Researcher: The target is oligo-1,6-glucosidase from Bacilli.

Target sequence: MPTDQNQVNVEKELASGKIFDYYQKLIKLRKNEKLISDGHIKMFLKDHPQVFAYERFLDNSDKKVLVFTNFYGKECQAKLPKEYVNKNYQVLISNYEHNSNQFKQEIILKPYEVLAVVI

Starting nanobody, numbered sequentially along the chain: QVQLQESGGGLVQAGGSLRLSCAASGSTFGIVQSGWYRQAPGKEREFVAAISIDDTKKYADSVKGRFTISRDNAKNTVYLQMNSLKPEDTAVYYCAVGQPTYYLRPYWGQGTQVTVSS

Structure prediction before any mutation:
């Protein structure tokens, strides 16, 4: 059975009272609120057919947020800019589970994946 | 929170045109990307077009050259101009926006029906 299983699982988790996990993610977003709301934006992967990706940063901070969005209902691969390869990251938000905390040369984004991280 | 209202759908003959609108209200600051998707009965939802804050645009191959995505930041509205419509463009069209605070559950509008008759 194609495609809707991940959406169904997310909705079931929300319906079953996993609201605490949602609030914990909102708290992480709040801790990074200035960077997320006020930071400069630099788009990358502009030539990729399926993905928007951007970096948010502030002039006087080494902290950055990266956001990846796969607009397609199919998995895709994207080659990362060299500056991000091997960087450690903390997941802020994703609609999928992530078990890794370090970028490799390529990133794989699942169907409709949204991934926001701090580096 | 953001609220999305899609409009502009309807019935049109093949070869005709429609302009869809997606008006965003509420907490619209920080919208970096917006997109249009469509779903025909019995088919999977598919990507149509997307636009980023720096005006980078992406289109599905099936609509390139016929559809144009644009936005009006003063109105917080994203548009999809659909020209040279074909019966296979018949679907419910959905708008979606991306903000960091809303990524846990993508915000979709209710959709607007587009029906292209032969």
């Amino acid at each position: 059975m194609p495609t809707d299983q991940n959406q169904v699982n997310v909705e079931k988790e929300l319906a079953s009272g996993k609201i605490f996990d949602y609030y914990q993610k909102l708290i992480k977003l709040r801790k990074n609120e200035k960077l997320i709301s006020d930071g400069h934006i630099k788009m990358f992967l502009k030539d990729h057919p399926q993905v928007f990706a951007y970096e948010r940063f502030l002039d006087n901070s080494d902290k950055k947020v990266l956001v990846f969005t796969n607009f397609y209902g199919k998995e895709c691969q994207a080659k990362l800019p060299k500056e991000y390869v091997n960087k450690n990251y903390q997941v802020l938000i994703s609609n999928y589970e992530h078990n890794s905390n370090q970028f490799k040369q390529e990133i794989i984004l699942k169907p409709y994946e949204v991934l926001a991280v701090v580096i | 929170q953001v609220q999305l209202q899609e409009s502009g759908g309807g019935l049109v003959q093949a070869g005709g045109s429609l302009r869809l609108s997606c008006a965003a209200s509420g907490s619209t600051f920080g919208i970096v990307q917006s997109g249009w998707y469509r779903q025909a009965p019995g088919k999977e939802r598919e990507f149509v077009a997307a636009i980023s804050i720096d005006d980078t645009k992406k289109y599905a191959d099936s609509v390139k050259g016929r559809f144009t995505i644009s936005r009006d930041n003063a109105k917080n509205t994203v548009y999809l101009q659909m020209n040279s419509l074909k019966p296979e463009d018949t679907a419910v069209y959905y708008c979606a926006v991306g903000q960091p605070t809303y990524y846990l559950r993508p915000y979709w509008g209710q959709g607007t029906q587009v029906t292209v008759s032969s």

Modeller: All structures and outcomes here are computed predictions, with nothing measured in a lab.

Researcher: What does A50->Y do in the binder's CDR2?

Modeller: Computed binding drops sharply. The alanine sits against target F52 and F71, and with tyrosine the binder has no reliable placement. There is probably too little room for another ring.

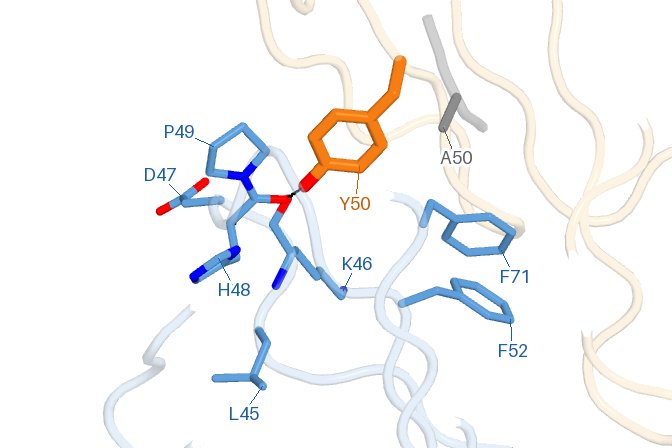
A50->Y near target F52 and F71, with the old side chain gray, the new one orange and target residues blue. These views use one predicted model apiece and draw its polar contacts as dashes; the text goes by what most predictions agree on, which may be fewer bonds.

Researcher: And D54->G + P100->L + Y103->P, across CDR2 and CDR3?

Modeller: This mutant ranks far higher and becomes the incumbent, the design to build on. Binder position 54 gives up a salt bridge to target K46, position 100 moves from target I36 to I93 and A116, and position 103 leaves target I93 and V114 for V10. The pose shifts, bringing binder F29 against target E33 and I36, and binder V32 against target V67. Better hydrophobic packing may outweigh the lost salt bridge, though this mutant cannot separate the swaps.

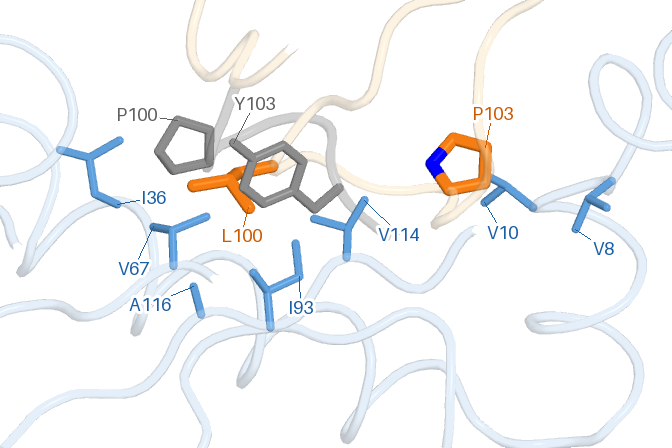
P100->L + Y103->P with target V10, I36, I93, V114 and A116.

Researcher: What about I51->N + G54->Y + Y102->H, in the same loops?

Modeller: It ranks far below the incumbent, with no dependable pose. Binder I51 and G54 only graze the target, whereas Y102 lies against target Y22, K25, L29 and I93. A smaller, more polar histidine may suit that patch poorly, but any of the swaps could be responsible.

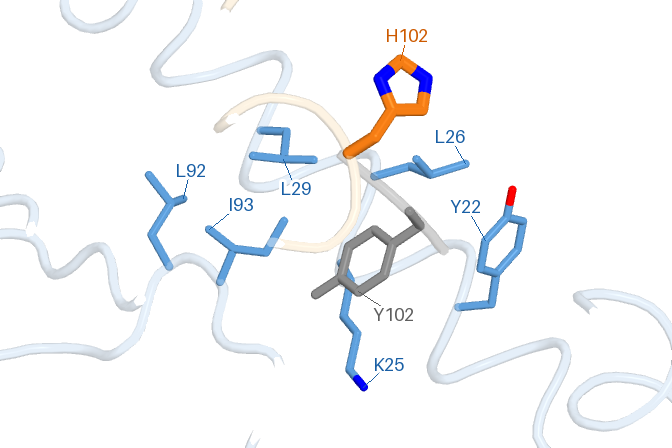
Y102->H laid onto the incumbent's pose, near target Y22, K25, L29 and I93.

Researcher: How does S52->W in CDR2 fare?

Modeller: Computed binding goes down steeply. The serine rests on target F52, and no convincing complex emerges with tryptophan, which suggests a tight space.

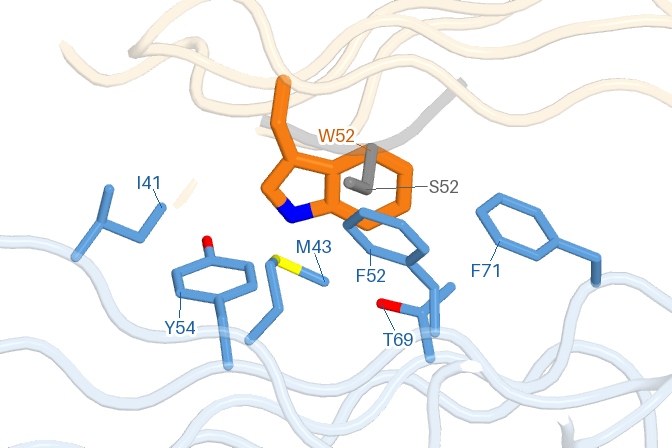
S52->W among target M43, F52 and Y54.

Researcher: And Y102->F in CDR3?

Modeller: The ranking is about level, so the incumbent stays. Phenylalanine keeps target Y22, K25 and I93 and trades L29 for L26. The hydroxyl appears dispensable.

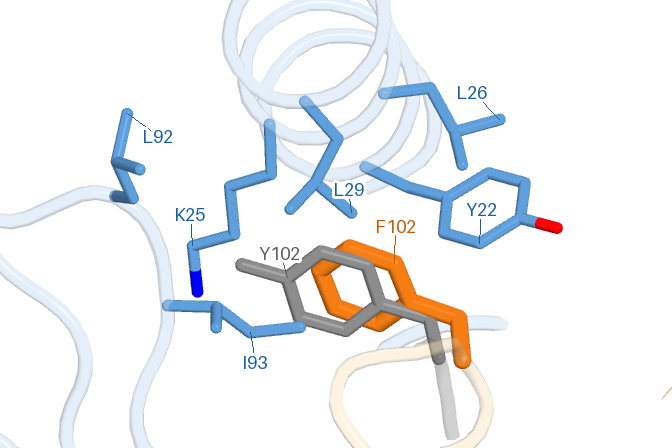
Y102->F beside target Y22, K25, L26, L29 and I93.

Researcher: What comes of S52->L + T101->S + P106->A, spanning CDR2 and CDR3?

Modeller: The mutant ranks much lower, and its placement is uncertain. In the incumbent, S52 meets target F52, T101 brushes target I93, and P106 leans on target Y112. Crowding by leucine would fit the tryptophan result, although the CDR3 swaps may contribute.

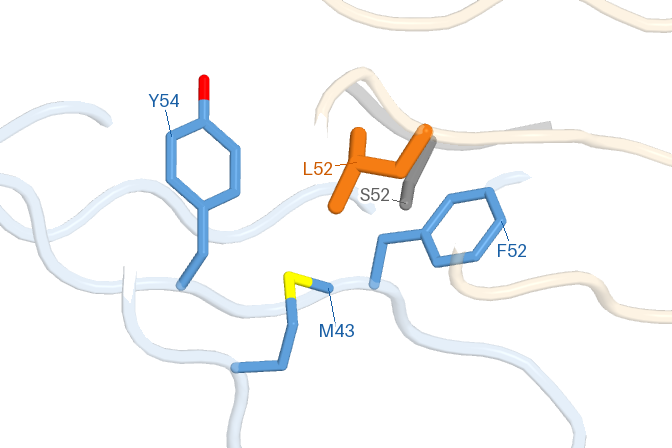
S52->L with target M43, F52 and Y54.

Researcher: What does K58->V do in CDR2?

Modeller: Computed binding falls a long way. Valine still touches target F52 and F71, but cannot make lysine's hydrogen bonds to the backbone of target K46 and H48, probably the main cost. Binder V32 also loses target T69.

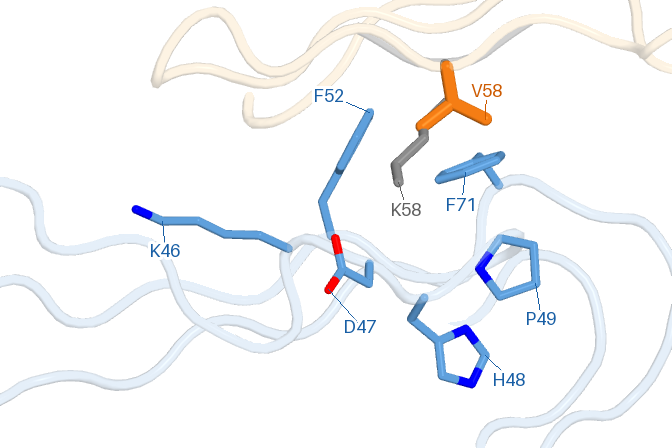
K58->V near target K46, H48, F52 and F71.

Researcher: How about F29->Y + T56->Y + L100->P, one in each CDR?

Modeller: That ranks far lower. Binder Y29 exchanges packing on target E33, I36 and S37 for a hydrogen bond to the S37 backbone. Binder Y56 leaves target F52 for M43 and K46, hydrogen bonding to the latter, and P100 leaves target I93 and A116 for I36. In the shifted pose, binder V32 and I53 lose packing too. The added hydrogen bonds apparently do not compensate.

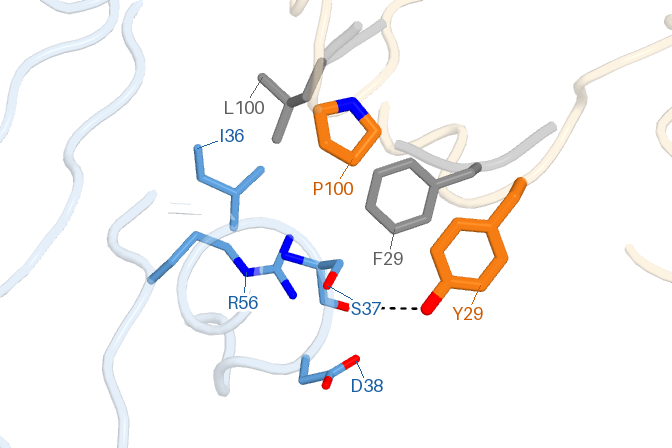
F29->Y + L100->P near target I36 and S37, with the old binder laid onto the new pose.

Researcher: And L100->P alone?

Modeller: Computed binding is much lower. Leucine nestles against target I93 and A116, while proline only skims I36 and I93. The binder shifts, its F29 losing target I36 and its Y102 losing target K25. This reversal suggests that leucine is an important part of the earlier gain.

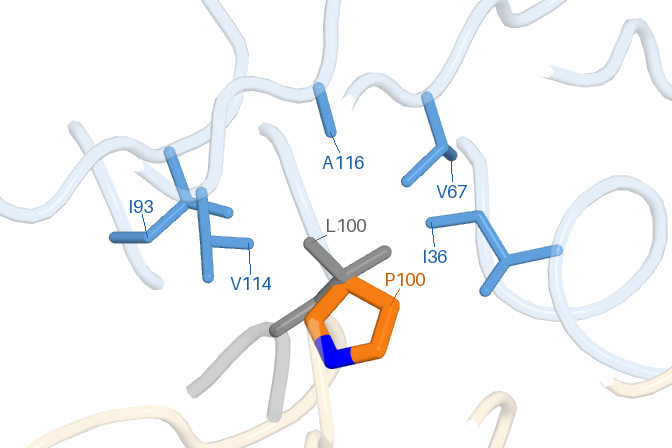
L100->P with target I36, I93 and A116.

Researcher: What happens with G54->P in CDR2?

Modeller: It falls far down the ranking, without a trustworthy pose. Glycine hardly reaches target I41 and M43, so contacts explain little. Proline may forbid a backbone shape this loop needs.

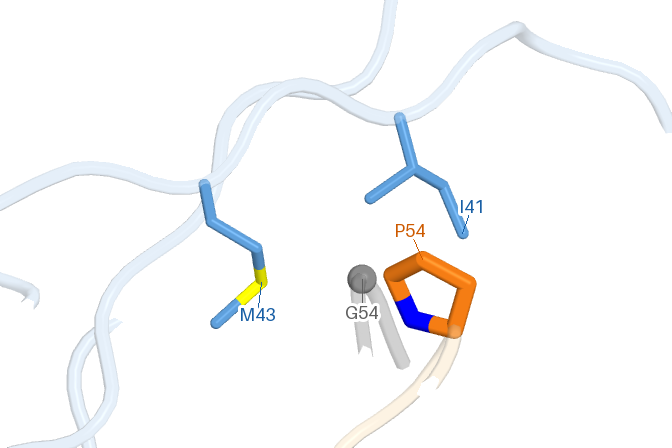
G54->P beside target I41 and M43.

Researcher: And nearby I51->L?

Modeller: Computed binding is essentially unchanged, and isoleucine stays. Either side chain just grazes target F52. Target T69 gains a hydrogen bond from binder Q33 and loses contact with binder V32.

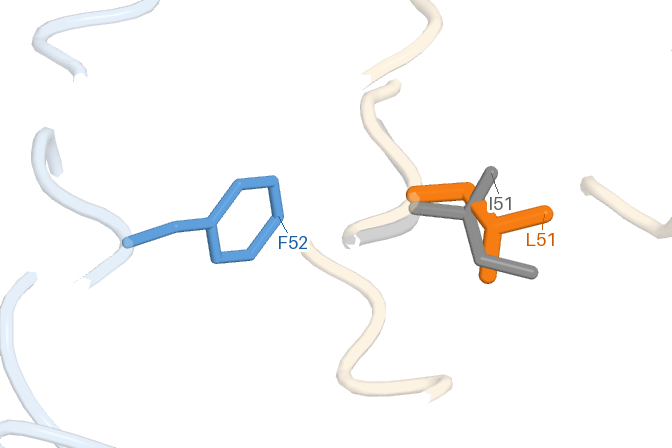
I51->L near target F52.

Researcher: What about K58->D + Y102->F + Y107->Q, in CDR2 and CDR3?

Modeller: This ranks far lower and cannot be placed reliably. Y102->F is neutral alone, and binder Y107 has no consistent target contact. Suspicion therefore falls on aspartate, which cannot donate lysine's hydrogen bonds to the target backbone, but that swap is not isolated.

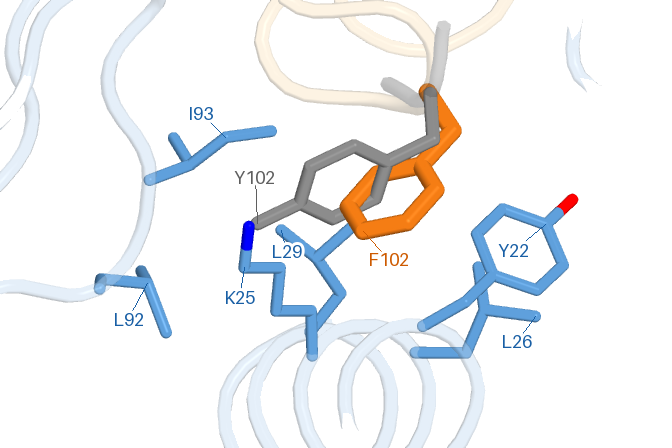
Y102->F laid onto the incumbent's pose, among target Y22, K25, L29 and I93.

Researcher: How does G98->W in CDR3 compare?

Modeller: Computed binding goes up, making this the incumbent. Glycine scarcely reaches target V114, whereas tryptophan lies against both Y112 and V114, plausibly covering unused hydrophobic surface. Binder Q33 gains target F71, although binder F29 loses target I36 and binder V32 loses target V67 and T69.

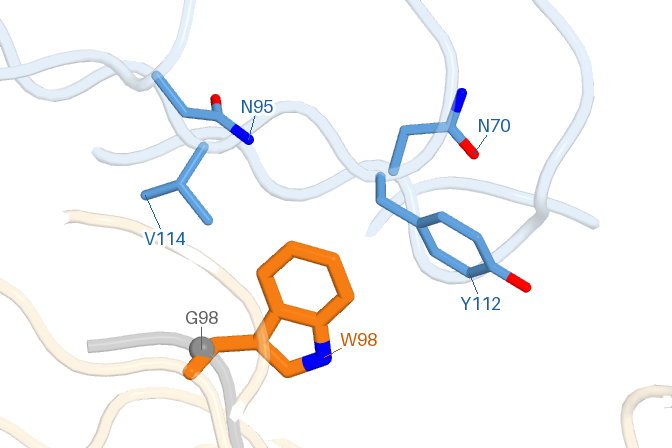
G98->W with target Y112 and V114.

Researcher: And Q33->F in CDR1?

Modeller: It ranks higher and is carried forward. Glutamine touches target F52 and F71 and hydrogen bonds to T69. Phenylalanine packs against all three, and a ring seems to suit those aromatic neighbours. Binder F29 and V32 recover the contacts just lost, while A50 lets go of target F71.

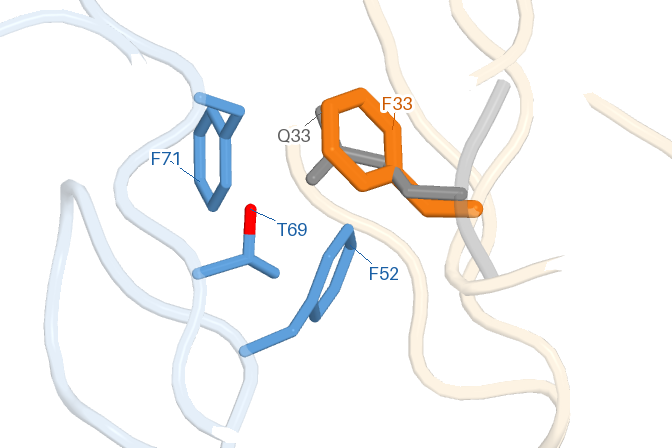
Q33->F among target F52, T69 and F71.

Researcher: What does K58->Y do?

Modeller: Computed binding drops heavily. Like valine, tyrosine keeps target F52 and F71 but loses the backbone hydrogen bonds at K46 and H48, so packing alone seems insufficient. Binder V32 and F33 also come away from target T69.

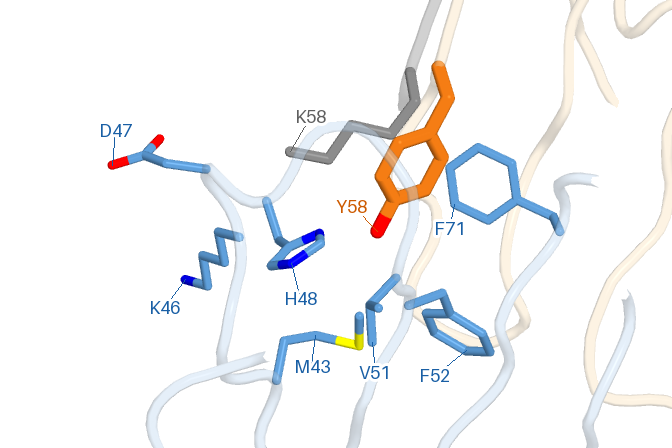
K58->Y beside target K46, H48, F52 and F71.

Researcher: And F33->A + T56->S + L100->P, across the three CDRs?

Modeller: The mutant ranks far lower. Binder A33 keeps target F52 but loses T69 and F71, while binder S56 retains threonine's contact with target F52. As the pose shifts, binder P100 holds target I93 but trades I36 and A116 for V114. Proline is already costly alone, and removing the ring probably adds to that.

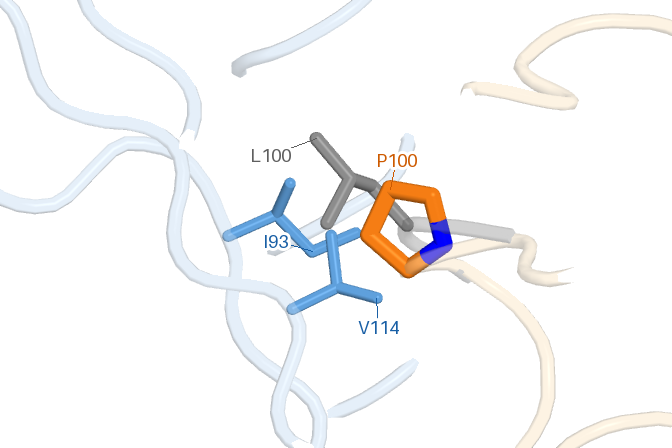
L100->P near target I93 and V114, with the old binder laid onto the new pose.

Researcher: What about A50->T in CDR2?

Modeller: Computed binding goes down sharply. Threonine keeps target F52 and adds F71, so the contacts do not explain the loss. Together with the tyrosine result, it suggests that this spot tolerates little beyond a methyl group.

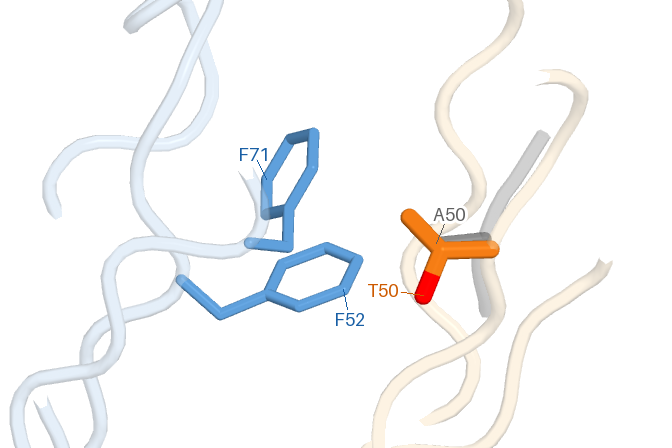
A50->T with target F52 and F71.

Researcher: How does F33->Y + I53->T + T56->I fare in CDR1 and CDR2?

Modeller: It ranks far beneath the incumbent. Binder Y33 keeps the ring's contacts and hydrogen bonds to target T69, and binder I56 adds target M43. However, binder position 53 loses target I41 and Y54, and the shifted pose pulls binder F29 off target E33, I36 and S37. That lost packing is a plausible cause, though no single swap can be blamed.

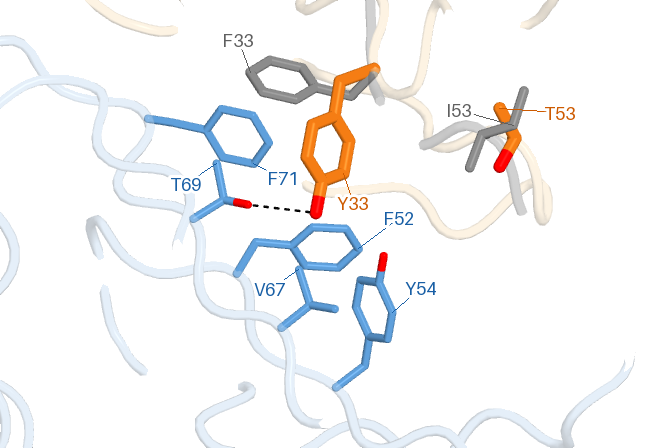
F33->Y + I53->T near target F52, Y54, T69 and F71, with the old binder laid onto the new pose.

Researcher: And L100->K in CDR3?

Modeller: Computed binding plunges, leaving no credible pose. Leucine sits among target I36, I93 and A116, a nonpolar patch where burying a charge is likely to be costly.

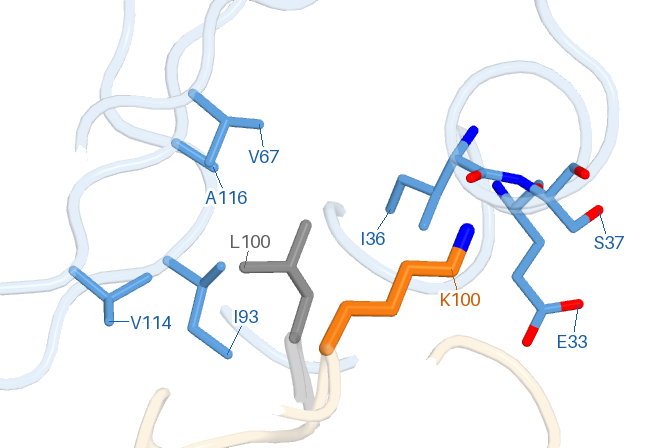
L100->K laid onto the incumbent's pose, near target I36, I93 and A116.

Researcher: Which design comes out best overall?

Modeller: The one carrying Q33->F + D54->G + G98->W + P100->L + Y103->P. It ranks far above the start, and its interface is predicted with confidence.

Final sequence: QVQLQESGGGLVQAGGSLRLSCAASGSTFGIVFSGWYRQAPGKEREFVAAISIGDTKKYADSVKGRFTISRDNAKNTVYLQMNSLKPEDTAVYYCAVWQLTYPLRPYWGQGTQVTVSS

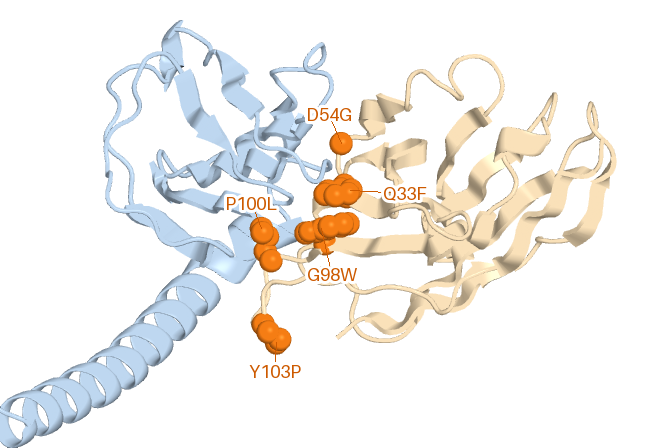
The whole final complex, with the target pale blue, the binder pale orange and side chains that differ from the start as orange spheres.

Researcher: So what does this target want from a binder?

Modeller: The predictions favor closely fitted hydrophobic packing. In CDR3, that means tryptophan at 98 against target Y112 and V114, leucine at 100 among target I36, I93 and A116, and tyrosine or phenylalanine at 102 along the target helix bearing Y22 and K25. Around target F52 and F71, they favor phenylalanine at binder position 33, small residues at 50 and 52, and lysine at 58 to reach the backbone of target K46 and H48. Binder F29, V32, I53 and L104, with framework Y37 and F47, extend the interface, though none is varied alone.

They disfavor added bulk at binder positions 50 and 52, proline at 54, proline or lysine at 100, and replacing K58. New hydrogen bonds do not appear to rescue a mutant that gives up hydrophobic packing.